Nanobody design against the Hpt domain protein from Symmachiella

The Hpt domain protein from Symmachiella presents a largely helical surface where acidic side chains lie among nonpolar ones. A binder has to cover the greasy parts without stripping water from charges it cannot pair. All structures and outcomes here are computed, and none has been checked by experiment.

Target sequence: MNSTQTSGPIFSDFADDPDFEDLLEMFAETVGERRVLLQQQFRAGNVDDMRVTAHQLKGAGGGYGFDGLSSVAAELEQACKENDIDRVGQSLDTVLEYMGRIQA

Starting nanobody (VHH): EVQLQASGGGLVQPGGSLRLSCAASGITFSPDGMSWYRQAPGKQREVVATINNFFPPYYQDSVEGRFTISRDMAKNTVYLQMNSLKPEDTAVYFCNALVVRGTAVLYWGQGTQVTVSS

Predicted structure:
Amino acid sequence: MNSTQTSGPIFSDFADDPDFEDLLEMFAETVGERRVLLQQQFRAGNVDDMRVTAHQLKGAGGGYGFDGLSSVAAELEQACKENDIDRVGQSLDTVLEYMGRIQA
Amino acid sequence: EVQLQASGGGLVQPGGSLRLSCAASGITFSPDGMSWYRQAPGKQREVVATINNFFPPYYQDSVEGRFTISRDMAKNTVYLQMNSLKPEDTAVYFCNALVVRGTAVLYWGQGTQVTVSS
């Protein structure tokens, strides 16, 4: 059994910049919606749609100061490109865990 | 230097429509995203809608279904179509541009007044 690390909240590299405050709140809401979408895509077997969603998360991670999100999303994207269903499931779990920890 | 110019505001009756635009100049590359914000007197600035290279458009709950964000990538211009306007939409509207080159930078623009009143 892979014991998940005790999860604390994850904050943006820009969390202390007042100019990013509203964008980070919006980003956190968007991440919540994307988390649900990824789960729905996986249940439906829509691996190519998951690839697109993962690609979007990879780009967004860098833009919003969540380099960890970019890293885990890149792994999910690659698993989807290869159509490696076991890797997709494993990398999805990692992405969903990270996304659940994001706070504005 | 980077400059953003918002335009298209005005006085409109409740239920009316306005189309805002905001052009970014002085940029040698396309922004990664552009957002519309608004600020009513005595209130904090709030994000209204965002369009970027990463996600489908985002809308604040109070405007979803009534407002539509779009952009012209060639002109580095973002638009906000505002339909079914309400008095609570009265505010100064302005935009920003997100540019990511190693790190993220926000450039803020001048605003345009939108007043919804009978």

Residues are numbered sequentially along each chain, not by an antibody scheme. Every mutation is in the binder, and each design is built on and compared with the best so far, the incumbent. The starting nanobody, which has no reliable modelled pose, is the first incumbent.

1. Binding after N52→Y, in CDR2, is predicted to be weaker. A small amide gives way to a bulky phenol, but the nanobody cannot be placed reliably with either, so contacts offer no explanation. N52 stays.

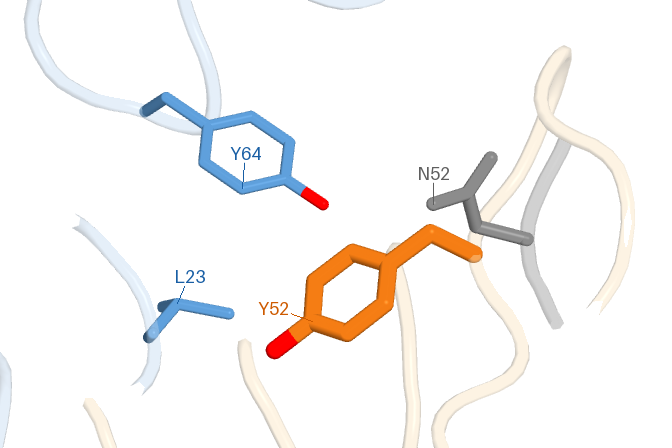
N52→Y near target L23 and Y64, with the old side chain gray, the new one orange and target residues blue. Here and below, any dashes link polar atoms that lie close in one sampled model; the text goes by what most predictions agree on, which may be fewer bonds.

2. Once Y58→F + L106→I are in the sequence, expected affinity is lower. The CDR2 mutation removes a hydroxyl and the CDR3 mutation moves a branch point, leaving side-chain size much as it was. The pose remains uncertain, and the loss cannot be assigned to either. Both are dropped.

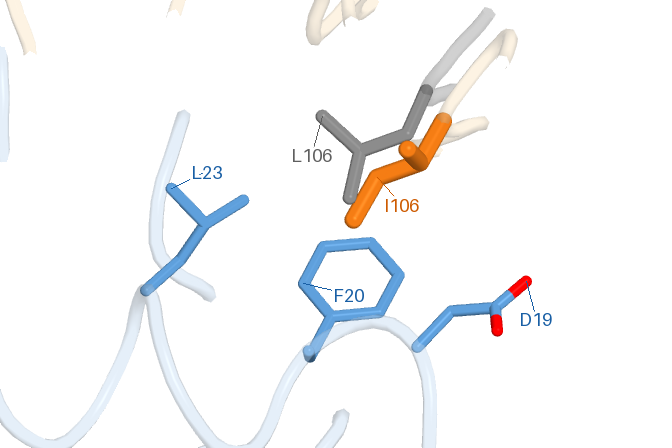
L106→I with target D19, F20 and L23.

3. With Y58→A, the nanobody is predicted to bind more tightly. A credible pose appears, in which the methyl group of A58 rests on target M26. Since tyrosine and phenylalanine both leave the pose unresolved, a ring here may obstruct the approach to this helix. This design becomes the incumbent.

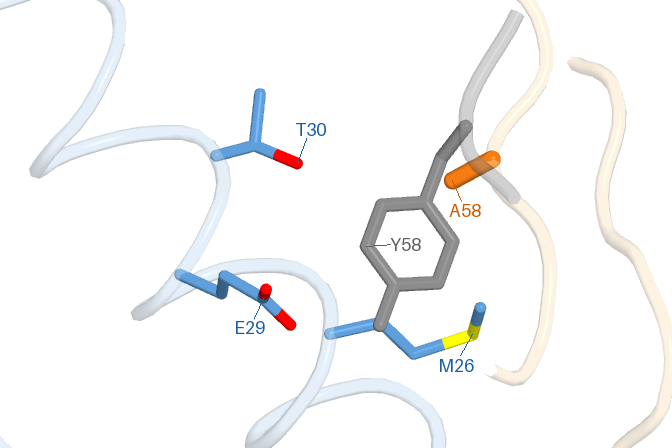
Y58→A with target M26, E29 and T30.

4. The outcome of F54→H + F55→Q, both in CDR2, is a loss of predicted binding. In the incumbent, F54 covers target G59, A60, G63 and Y64, while F55 lies against target F27, T30, R34, Q56, L57 and A60. With the polar replacements, the pose is no longer dependable. Burying polar groups on this mostly nonpolar surface is probably costly, though the two mutations cannot be separated. The phenylalanines stay.

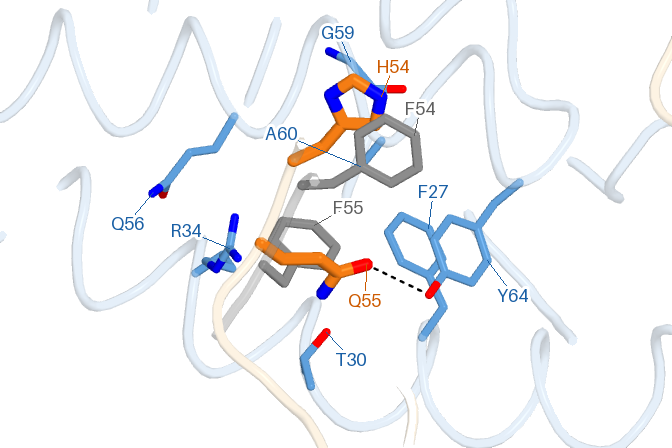
F54→H + F55→Q with target F27, T30, R34, Q56, G59, A60 and Y64.

5. Binding after F54→I + L98→F is predicted to be much weaker. The F54 ring leaves the glycine-rich target helix, CDR3 residue L98 grows larger where it meets target F20, and the model loses its defined pose. Both replacements are hydrophobic, which suggests that shape matters: isoleucine may fit poorly on a flat patch, or the new ring may crowd F20. Neither is kept.

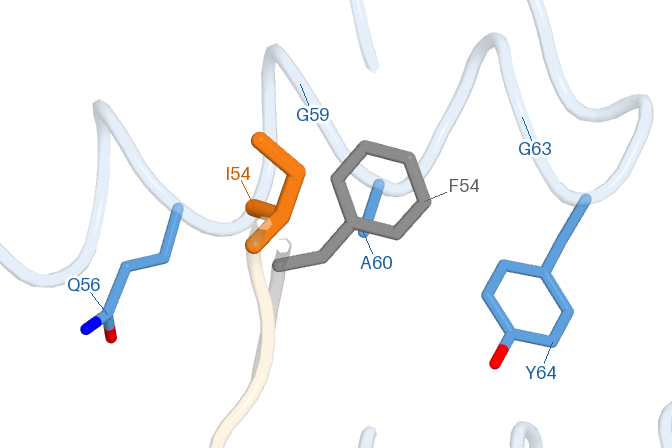
F54→I with target Q56, G59, A60, G63 and Y64.

6. Once Y59→D + V100→D are in place, expected affinity is about unchanged. CDR2 position 59 only grazes target M26 with either residue. In CDR3, D100 keeps the valine's contact with target G63 and adds a hydrogen bond to its backbone. Binder L98 gains target Y64 and A104 gains G63, but F54 loses both and F55 loses target Q56. Gains and losses plausibly cancel, and the incumbent stands.

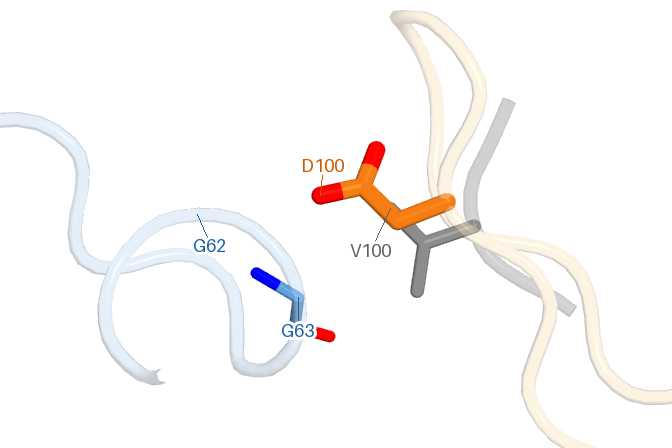
V100→D with target G62 and G63.

7. With N52→D + F54→Y, the model predicts tighter binding. D52 retains the asparagine's hydrogen bond to target Y64 and now also packs against that residue. Y54 covers the same target G59, A60, G63 and Y64 as the phenylalanine. Glycines leave the helix backbone exposed, which should suit a flat ring. Either mutation could account for the gain, and both are carried forward.

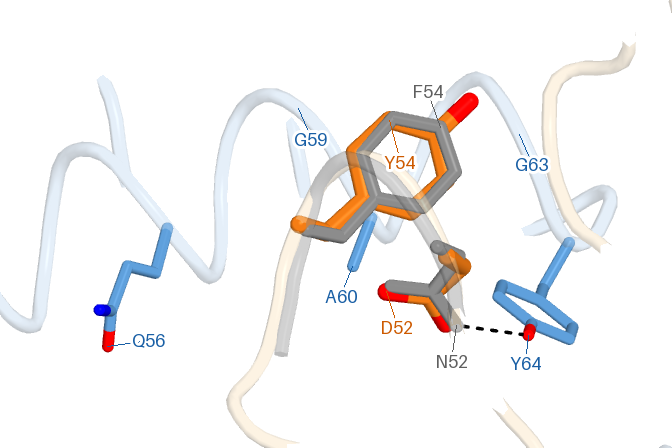
N52→D + F54→Y with target Q56, G59, A60, G63 and Y64.

8. The outcome of F29→V + D32→F, both in CDR1, is essentially no change in predicted binding. Position 29 makes no lasting contact either way. F32 reaches target A60, G63 and Y64, which the aspartate does not, but Y54 gives up G63 and Y64 as it gains target Q56. Binder V47 adds a backbone hydrogen bond to target D22 and T50 meets target M26, while Y37 leaves D22. The new ring seems largely to take over surface already covered. The incumbent stays.

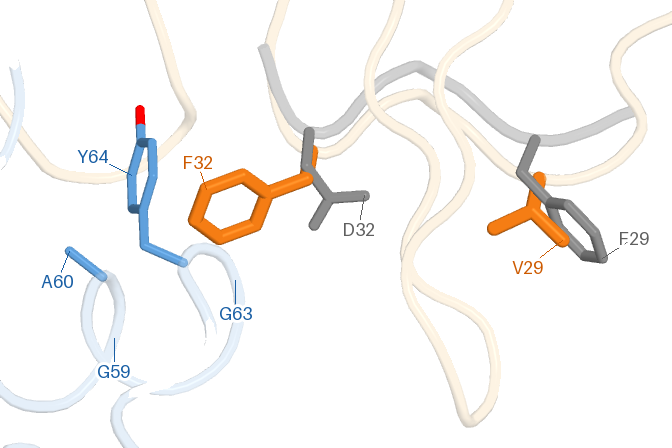
F29→V + D32→F with target G59, A60, G63 and Y64.

9. Binding after D32→F + G33→A is predicted to be stronger. F32 again takes target A60, G63 and Y64, with Y54 ceding the last two, and A33 just brushes Y64. Binder T50 gains target L23 and Y37 loses target D22. The differences from design 8 are A33 and the retained F29, so alanine may steady CDR1, or F29 may support the loop from within. This is the new incumbent.

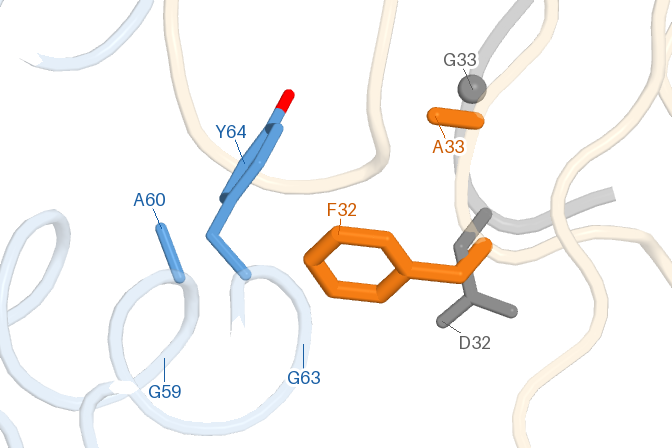
D32→F + G33→A with target G59, A60, G63 and Y64.

10. Once L106→R is in CDR3, expected affinity is far lower. Like the leucine, arginine packs on target D19 and F20, and it adds a hydrogen bond to the D19 backbone and a salt bridge to target D22. Binder Y37 also gains packing and a hydrogen bond with D22. However, the framework loses both the R45 salt bridge and the W108 packing at target D19. The new charge probably disrupts that arrangement and is costly to bury beside F20. L106 stays.

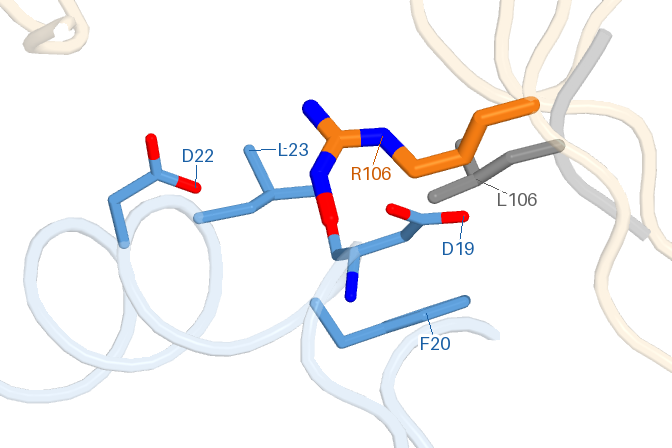
L106→R with target D19, F20, D22 and L23.

11. With D52→E + Y59→G, the nanobody is predicted to bind more loosely. E52 still hydrogen-bonds to target Y64 but no longer packs against it, and position 59 remains at the fringe of target M26. Target L23 trades binder T50 for Y37 and L106, while binder P56 leaves target R34. The longer acid may fit less well, or glycine may loosen the backbone. Both mutations are discarded.

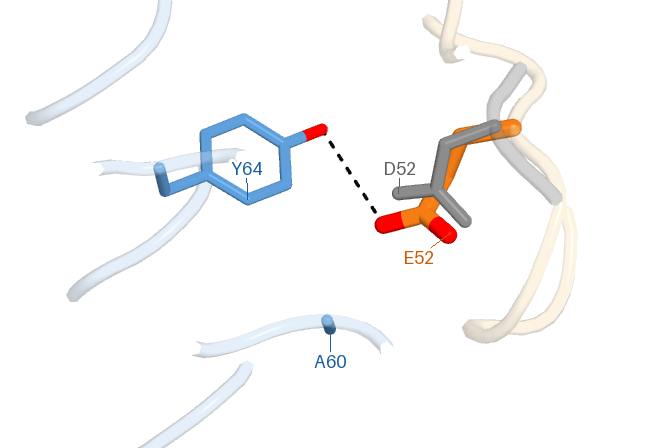
D52→E with target A60 and Y64.

12. The outcome of F32→L is a drop in predicted binding. Leucine keeps target G63 but loses A60 and Y64. Binder T50 and P56 also lose target L23 and R34, respectively, although Y37 regains target D22. This single mutation shows that phenylalanine is favored over leucine here, probably because its broad face spans a patch that the branched chain cannot. F32 is retained.

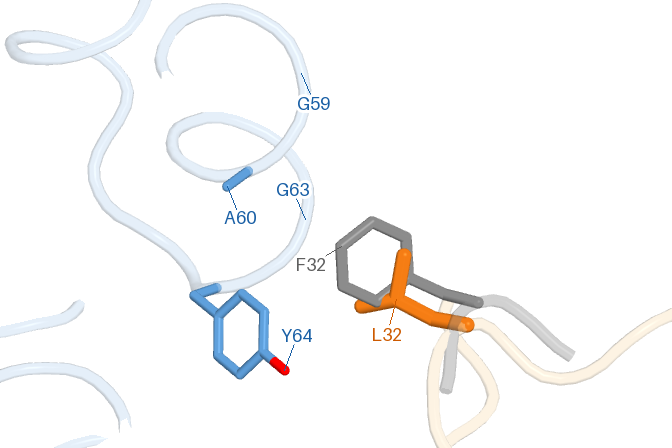
F32→L with target G59, A60, G63 and Y64.

13. Binding after Y54→L + Y59→W is predicted to be far weaker. The incumbent has Y54 on target G59 and A60 and Y59 at the edge of target M26, whereas this design has no trustworthy pose. Histidine, isoleucine and leucine at 54 all accompany loss of the pose, which points to a need for a six-membered ring. Each comes with a second mutation, however, and tryptophan could contribute here. The incumbent holds.

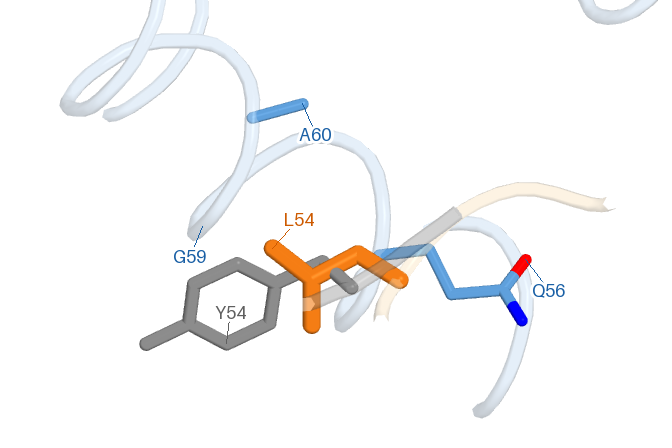
Y54→L with target Q56, G59 and A60.

14. Once F32→T + T50→W are in the sequence, expected affinity is lower. In CDR2, W50 extends the threonine's contact with target L23 to M26 and F27, and hydrogen-bonds to target Y64. T32 makes no stable contact, and Y54 moves back onto target G63 and Y64. Binder Y37 gains target D22 and D61 moves clear of the like-charged target E29, but P56 loses target R34 and A58 loses M26. Given design 12, losing F32 is a likely cause, leaving the worth of W50 alone unknown. Neither mutation is kept.

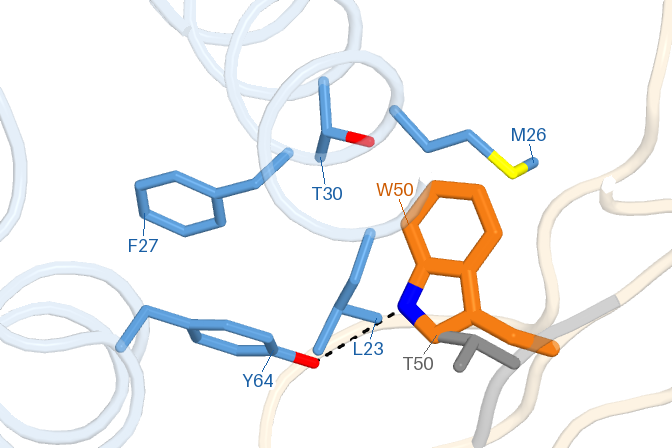
T50→W with target L23, M26, F27, T30 and Y64.

15. With D52→N + F55→L, predicted binding is tighter. The restored N52 keeps the hydrogen bond to target Y64 without the aspartate's packing. L55 holds target F27, Q56 and A60 but releases T30 and L57, and binder T50 leaves target L23. These shrinking contacts do not explain the gain. A neutral amide may be cheaper to bury, or leucine may sit more easily between the helices. Both mutations enter the incumbent.

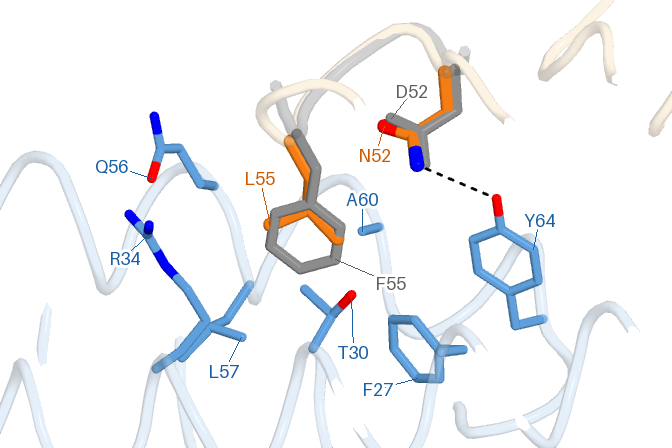
D52→N + F55→L with target F27, T30, R34, Q56, L57, A60 and Y64.

16. The outcome of R101→D, in CDR3, is no appreciable change in predicted binding. Neither side chain has a persistent contact with the target, which probably explains why reversing the charge matters so little, even against an acidic protein. R101 stays.

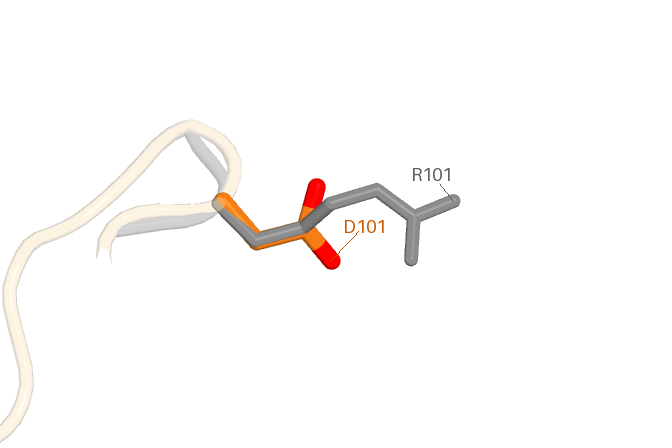
R101→D, with no target residue close enough to be drawn.

The best design overall is design 15, carrying D32→F + G33→A + F54→Y + F55→L + Y58→A, with position 52 back at asparagine. Its interface is modelled with confidence, and its predicted binding is far better than that of the start.

Final nanobody: EVQLQASGGGLVQPGGSLRLSCAASGITFSPFAMSWYRQAPGKQREVVATINNYLPPAYQDSVEGRFTISRDMAKNTVYLQMNSLKPEDTAVYFCNALVVRGTAVLYWGQGTQVTVSS

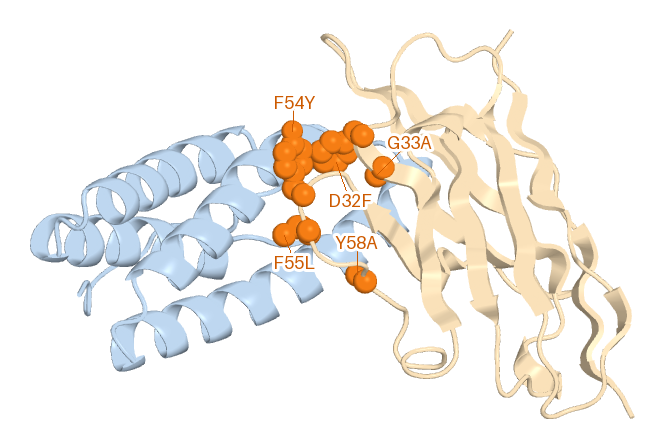
The whole final complex, with the target pale blue, the binder pale orange and side chains that differ from the start as orange spheres.

On the flat target surface of G59, A60, G63 and Y64, the predictions favor aromatic rings: phenylalanine at binder position 32 and, on less direct evidence, tyrosine or phenylalanine at 54. Beside them, they favor a short hydrogen-bonding side chain at 52 for target Y64 and a hydrophobic one at 55 for target F27 and A60. Position 58 is best kept small against target M26. Alanine at 33 accompanies a gain, though it is never tested alone.

Around target D19 and F20, the models favor keeping the nonpolar CDR3 residues L98, A104 and L106, with framework R45 and W108 engaging D19. Framework Y37 and V47 extend the interface over target D22, L23 and M26. Binder D61 remains close to target E29, a possible repulsion that no mutation here tests directly.

The predictions argue against a ring at 58, leucine at 32, polar residues at 54 and 55 together, and arginine at 106. Charge changes away from the interface appear to offer little, and a new salt bridge or hydrogen bond looks unpromising when it comes at the expense of established contacts.